Single substitutions in a minibinder against an HD domain-containing protein

The target is an HD domain-containing protein from Bacillota, with the sequence: MPLDIPTFEKNLDHELMEENLLYNWVDSLPEEYAVEMRELYEEMAERKTVESQIYKAIDGLEALIQHNMSDLSTWIPKEFELNLTYADDKVAFSDYLKSLRQAIREDTIQKIDEAK

The starting design is a minibinder of 67 residues: MSRREAYRRAAFMSIFITVHLGIKTQRRLERTGRSGEEKREVIARLPGLYPPVFGLLFQIAEERAKS

The predicted pose of the binder on its target:
Amino acid sequence: MPLDIPTFEKNLDHELMEENLLYNWVDSLPEEYAVEMRELYEEMAERKTVESQIYKAIDGLEALIQHNMSDLSTWIPKEFELNLTYADDKVAFSDYLKSLRQAIREDTIQKIDEAK
Amino acid sequence: MSRREAYRRAAFMSIFITVHLGIKTQRRLERTGRSGEEKREVIARLPGLYPPVFGLLFQIAEERAKS
């Protein structure tokens, strides 16, 4: 698996492996629970409910947290801008998620400043 | 939706999100080539992310129970 692929630029091989792991876990559950989990997976893919929007936002925020915790030498040039702005649209609906995004942004700014 | 149904949905959603994000977190850590110390810090910080998210999901469950 290429280590140089940016986190924000997903590819089909990474997504298929993540999807397979999730389906394997779902299929290991008792059938009545497995049915419900498959329905939730479809809901997340459709992105029409506020719960799916929370999931999408948290997925983006986790990626940003991982970038803040990585060595700056692993960032590509566009990530210096993207790590400051990515997911702002995904959190806009929630005051809590907006405040979390801002805390993550402040950590990003500090990280960049400390490397100067 | 009944209160019982709304809360059951929030609990299932919490479990689903935890498992799905856990898989993504592990895959992201493997892709970045991070040191063992960096991985440990990510793992230590991430549990703090979930309780506020669960709070949001159960707040939504309360709203769904009213409709």

All the structures and effects on binding described here are computed predictions, not laboratory measurements.

The first trial puts asparagine in place of Arg64, near the end of the binder's second helix, and the result is a poorer predicted binder. The arginine forms a salt bridge with the target's Glu51, whereas the asparagine cannot be placed with any certainty. A short, neutral amide probably lacks both the reach and the charge to hold that carboxylate. The starting design remains the parent, the best design so far, on which the next substitution is made.

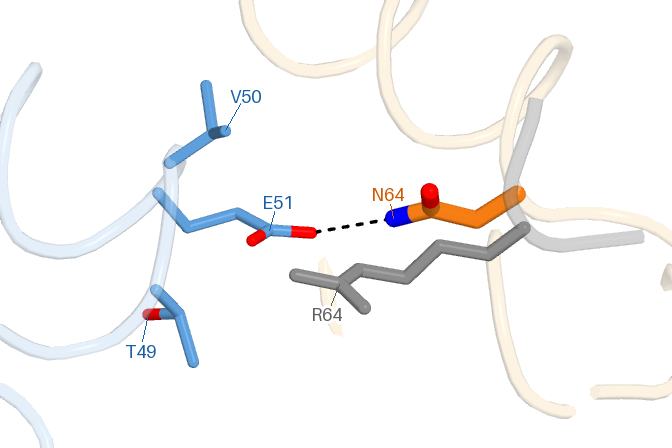
Asparagine in place of Arg64 near target Thr49, Val50 and Glu51, with the old side chain gray, the new one orange and the target's residues blue. Dashes in these pictures mark polar contacts in a single prediction; the text counts only contacts that most of the models share.

Alanine in place of Pro52, also in the second helix, leaves predicted binding about the same. Either residue rests against the target's Tyr96, so the proline ring seems unnecessary for that contact. Binder Val42 and Leu49 pick up contacts with target Gln66 and Leu61, respectively, without evident benefit, and the proline stays.

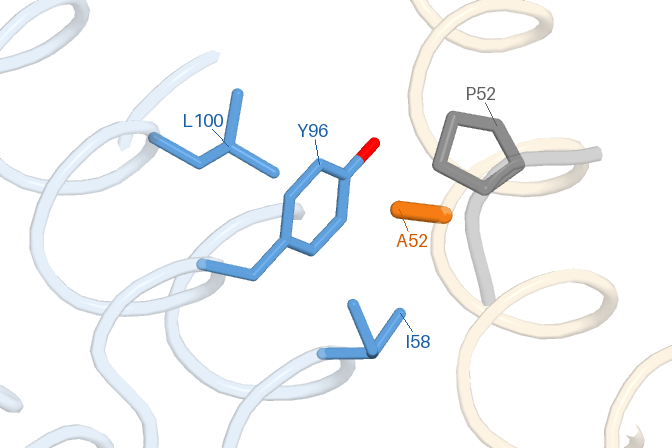
Alanine in place of Pro52, with target Ile58, Tyr96 and Leu100.

In the first helix, histidine in place of Arg27 is predicted to be harmless, though no improvement. The arginine lies across the target's Met17, Glu18 and Leu21. Histidine trades Leu21 for His14 and hydrogen bonds to Glu18, while binder Ile23 and Leu56 each lose some packing. Gains and losses appear to cancel, and the parent is unchanged.

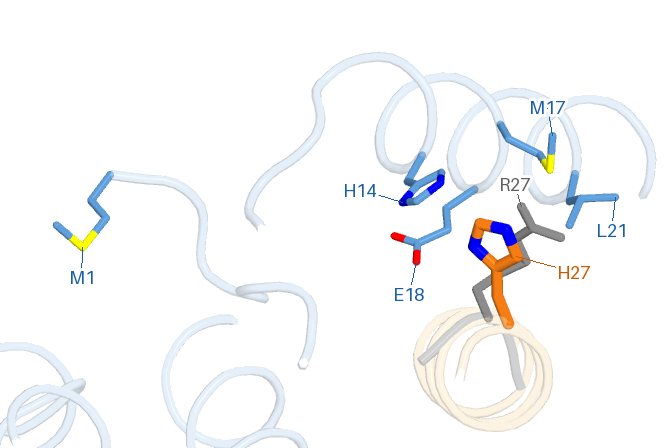
Histidine in place of Arg27, beside target His14, Met17, Glu18 and Leu21.

Threonine in place of Ile17 is disfavored by the calculation and is dropped. From the middle of the first helix, both side chains touch the target's Tyr55. Threonine keeps the branched shape but is smaller and carries a hydroxyl, which may make it a less suitable partner for an aromatic ring. Elsewhere, binder Ile23 parts from target Glu18, and the salt bridge from binder Arg45 to target Asp107 disappears.

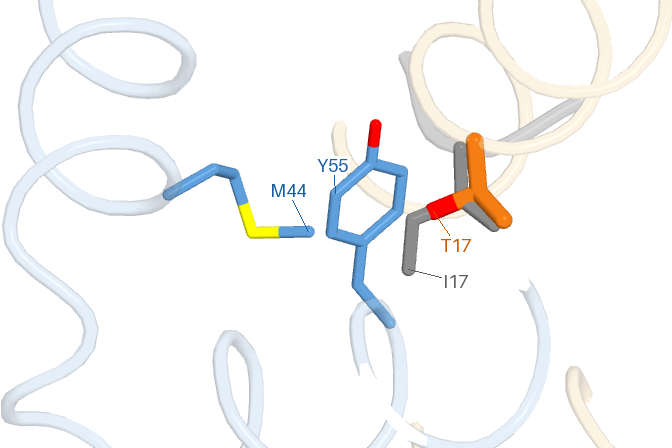
Threonine in place of Ile17, with target Met44 and Tyr55.

With glutamine in place of Arg28, further along the first helix, the design is neither a better nor a poorer predicted binder. Both residues lie against the target's Gln66, a neutral partner that apparently needs no positive charge opposite it. The parent keeps its arginine.

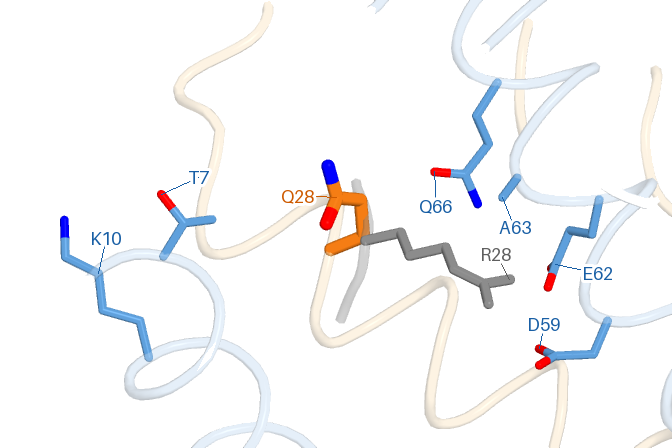
Glutamine in place of Arg28, near target Asp59, Glu62, Ala63 and Gln66.

Tryptophan in place of Met13 gives a far better predicted binder. In the parent, this first-helix methionine contacts the target's Leu40, Met44 and Glu51. The indole keeps those partners and extends to Glu43, Ser52 and Tyr55, which suggests that a broad, rigid ring fills a space the slender methionine only partly occupies.

The neighbors adjust too. Binder Phe16 now reaches target Tyr55, binder His20 meets target Met44, and a backbone hydrogen bond links binder Leu21 with Tyr55. The design gives up the bridge from its Arg45 to target Asp107 and the contact of its Ile60 with target Glu51, but the closer fit along the first helix seems to outweigh these easily. The Trp13 design becomes the parent.

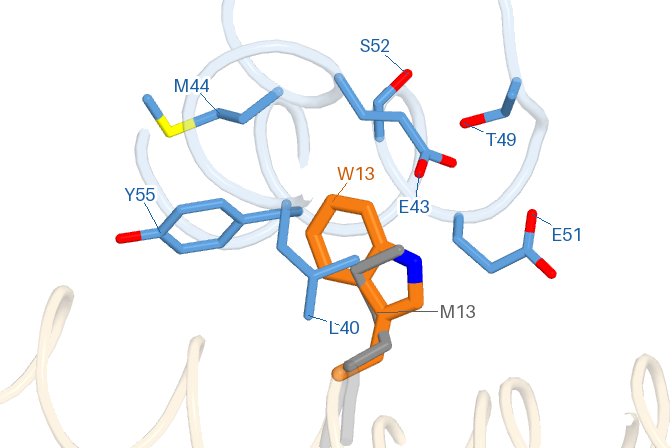
Tryptophan in place of Met13, among target Leu40, Glu43, Met44, Glu51, Ser52 and Tyr55.

On this new parent, arginine in place of His20 is predicted to be harmful. Its own contacts do not show why: like the histidine, it sits against the target's Leu22, Met44 and Tyr55 and hydrogen bonds to the tyrosine. Around it in the first helix, however, binder Trp13, Phe16 and Leu21 lose their newly gained interactions with Tyr55. The longer side chain may disturb that cluster, though this need not be the cause of the decline. His20 is retained.

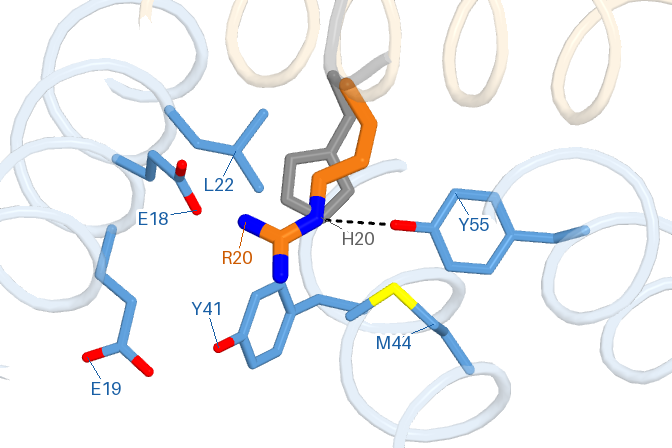
Arginine in place of His20, with target Glu18, Leu22, Met44 and Tyr55.

Aspartate in place of Val53 is strongly disfavored by the calculation. The valine makes a hydrophobic contact from the second helix to the target's Ile58, which the aspartate abandons for Tyr96. Burying a carboxylate among nonpolar side chains is costly, and that is the likely trouble. The effects spread to the first helix, where Trp13, Phe16 and Leu21 again lose interactions with target Tyr55. Gains elsewhere, including the restored bridge from binder Arg45 to target Asp107, do not compensate, and the valine stays.

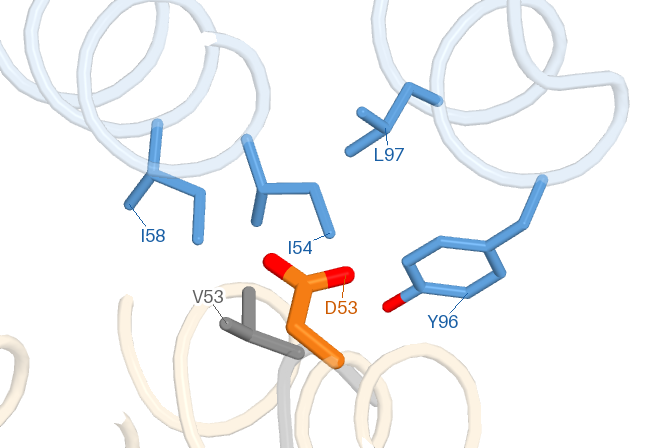
Aspartate in place of Val53, near target Ile54, Ile58, Tyr96 and Leu97.

The next trial, alanine in place of Arg9, yields a poorer predicted binder. Early in the first helix, the arginine pairs with the target's Glu43 and Glu51, while alanine makes no lasting contact. A salt bridge between binder Lys24 and target Glu18 goes as well. Taken with the result at binder position 64, this suggests that the acidic patch around Glu51 needs long, positively charged partners. The parent stands.

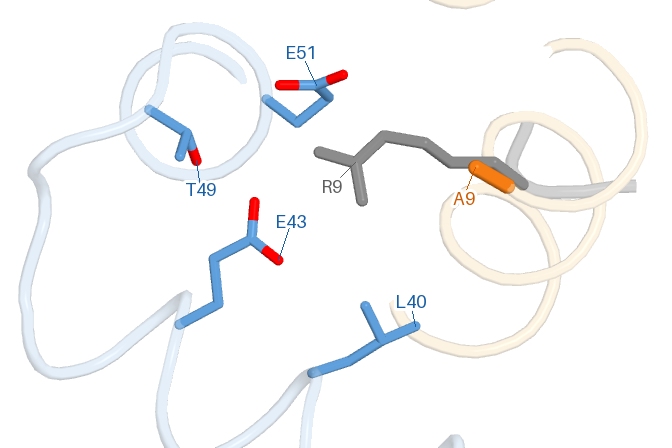
Alanine in place of Arg9, with target Leu40, Glu43, Thr49 and Glu51.

One residue earlier, tyrosine in place of Arg8 is neutral in the calculation and is not adopted. The salt bridge to the target's Glu36 is lost, and the tyrosine finds no stable partner. Far away, binder Glu38 gains a hydrogen bond to the backbone of target Asp71, at the price of bringing like charges together. Adjacent arginines can apparently differ in worth, even when each forms a salt bridge.

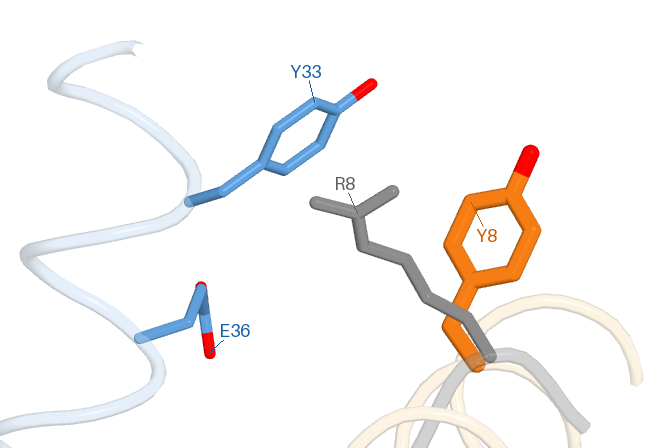
Tyrosine in place of Arg8, beside target Tyr33 and Glu36.

Proline in place of Thr25 makes a far poorer predicted binder. The threonine hydrogen bonds to the target's Glu62 and has a backbone hydrogen bond with Gln66. Proline still touches Glu62 but makes neither bond. Having no amide hydrogen, it probably also distorts the first helix, which would fit the loosening of binder Trp13 and Leu21 from target Tyr55 and of binder His20 from target Met44. Binder Lys24 also ends up near the like charge of target Lys56. The substitution is discarded.

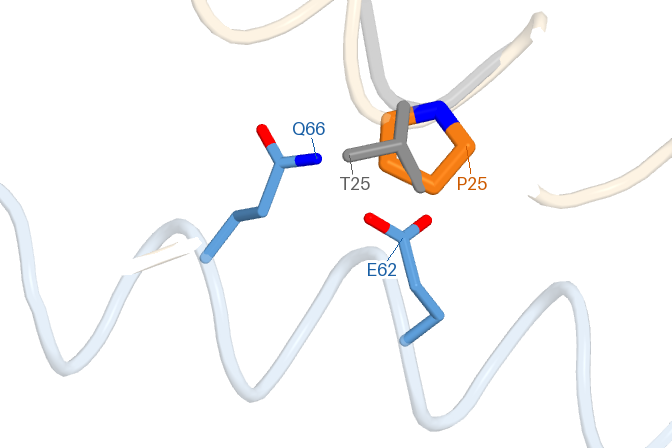
Proline in place of Thr25, with target Glu62 and Gln66.

Glutamate in place of Val53 is predicted to be very harmful. The contact with the target's Ile58 vanishes, the glutamate settles on nothing else, and binder Trp13, Phe16 and Leu21 lose interactions with target Tyr55. Since an extra methylene does not rescue what aspartate lost, the problem is more likely negative charge at a hydrophobic site than side-chain length. Val53 remains.

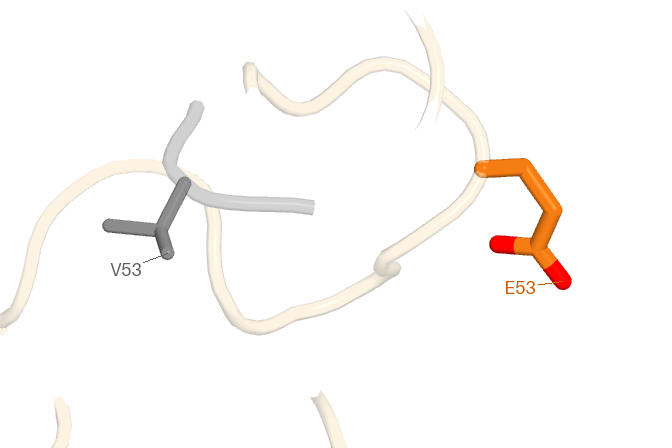
Glutamate in place of Val53, with the old binder laid onto the new pose and no target residue close enough to draw.

Leucine in place of Phe12 makes little difference to predicted binding. The phenylalanine, in the first helix, spans the target's Tyr33, Glu36 and Met37. Leucine holds only Met37, and binder Ile15 loses its own contact with that methionine. A smaller hydrophobic residue seems sufficient here despite the thinner packing, but it offers no advantage and is not carried forward.

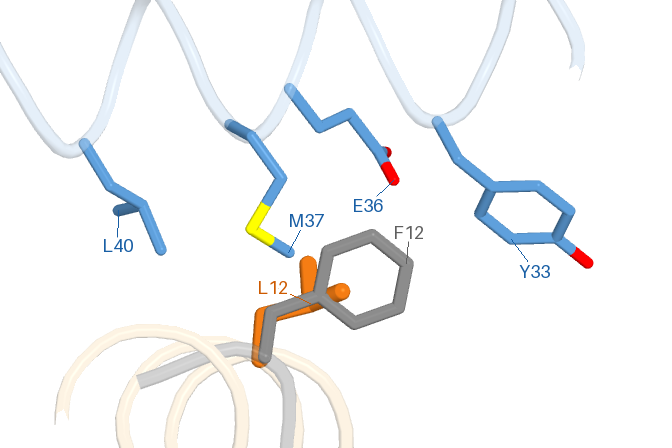
Leucine in place of Phe12, near target Tyr33, Glu36, Met37 and Leu40.

Arginine in place of Thr32, at the end of the first helix, is favored by the calculation. The threonine only grazes the target's Thr74. Arginine is long enough to lie against His67 and hydrogen bond to it, donate a hydrogen bond to the backbone of Thr74, and form a salt bridge with Glu79. The gain most likely comes from engaging this polar patch while leaving the rest of the interface intact. The design carrying Trp13 and Arg32 becomes the parent.

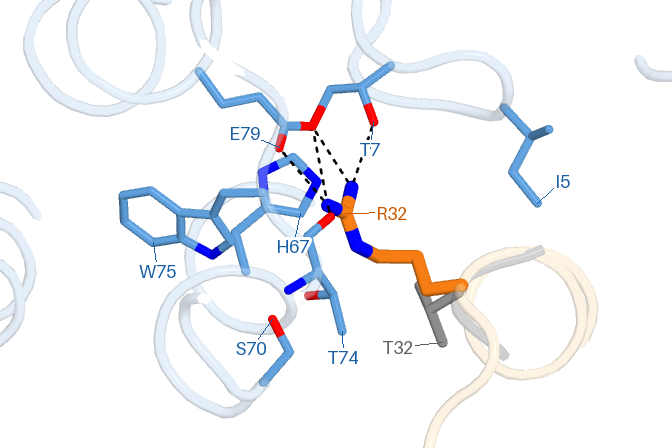
Arginine in place of Thr32, with target His67, Thr74, Trp75 and Glu79.

Valine in place of the new Arg32 produces a poorer predicted binder. The interactions with the target's His67, Thr74 and Glu79 all go, and a new contact between binder Arg28 and target Glu62 does not make up for them. Valine is about the size of the original threonine, which supports the idea that this position needs reach and a polar, charged tip. Arg32 is kept.

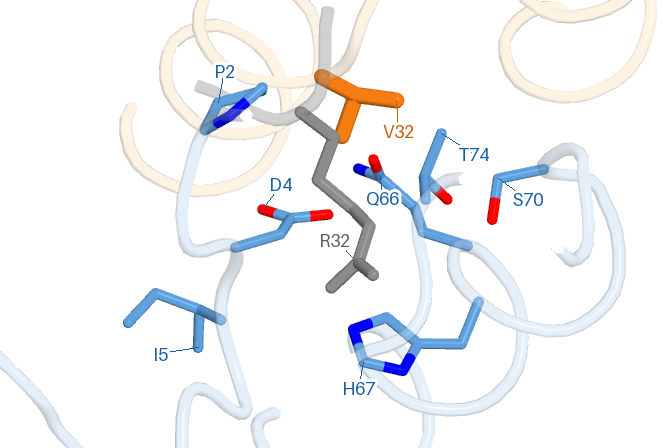
Valine in place of Arg32, near target Gln66, His67, Ser70 and Thr74.

Leucine in place of Ile60, late in the second helix, is predicted to be neither helpful nor harmful. Both isomers touch the target's Val50, and leucine also reaches Glu51. The exact branching appears to matter little here, so the parent is unchanged.

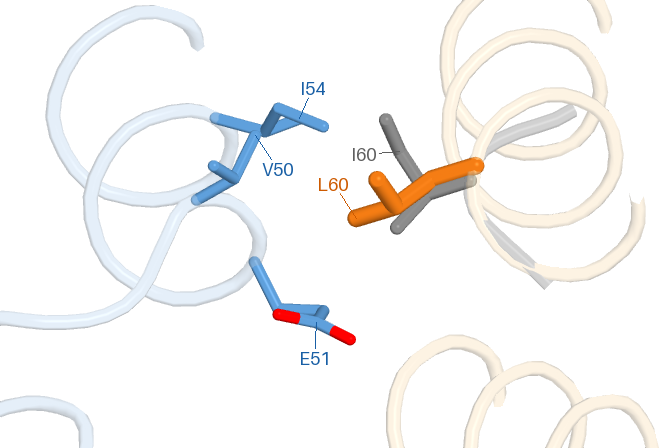
Leucine in place of Ile60, with target Val50, Glu51 and Ile54.

Arginine in place of His20, now made on the parent carrying Arg32, leaves predicted binding about level. The arginine keeps the target's Met44 and Tyr55, including the hydrogen bond, but loses Leu22. Binder Trp13, Phe16 and Leu21 shed the same interactions with Tyr55 as in the earlier trial of this substitution, so those losses alone cannot dictate the outcome. Perhaps Arg32 makes the design more tolerant, but the contacts do not explain the difference. The histidine stays.

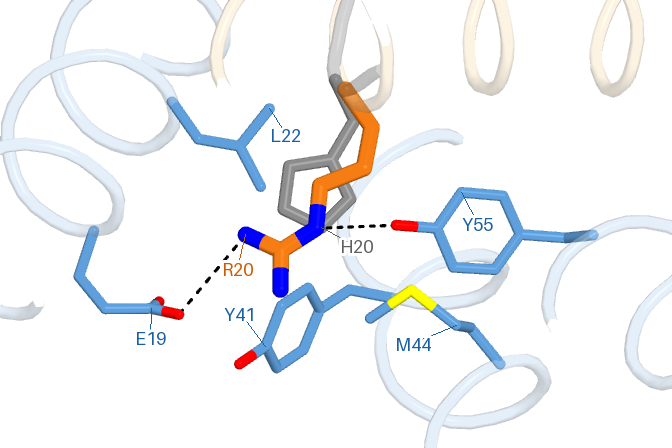
Arginine in place of His20, beside target Glu19, Leu22, Tyr41, Met44 and Tyr55.

The best design overall carries tryptophan in place of Met13 and arginine in place of Thr32. It is a far better predicted binder than the starting design, and its interface is modelled with confidence. Its sequence is: MSRREAYRRAAFWSIFITVHLGIKTQRRLERRGRSGEEKREVIARLPGLYPPVFGLLFQIAEERAKS

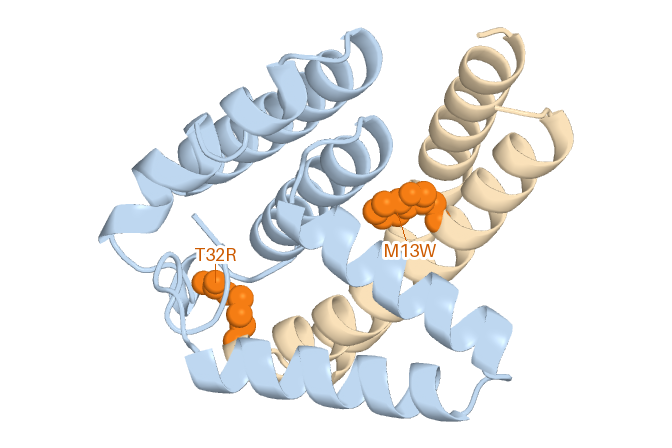
The whole final complex, with the target pale blue, the binder pale orange and the substituted side chains, Trp13 and Arg32, as orange spheres.

Against this target, the predictions favor a first helix with a well-filled hydrophobic center. The largest gain comes from a big aromatic side chain at binder position 13, spanning target Leu40, Met44 and Tyr55. Binder Phe16, Ile17, His20 and Leu21 gather around the same tyrosine. Of those tested, position 17 does better with isoleucine than with threonine, and position 20 is safer as histidine than as arginine. In the second helix, position 53 is best left nonpolar against target Ile58.

Around that center, the predictions favor long, positive side chains at particular sites: binder Arg9 and Arg64 at the patch formed by target Glu43 and Glu51, and binder Arg32 reaching target His67, Thr74 and Glu79. Binder positions 8, 12, 27, 28, 52 and 60 each tolerate the one alternative tried, so a contact in the model does not by itself make a residue essential. The changes to avoid are an acidic residue at position 53, a proline replacing the hydrogen-bonding threonine at position 25, and short, neutral side chains at positions 9, 32 and 64.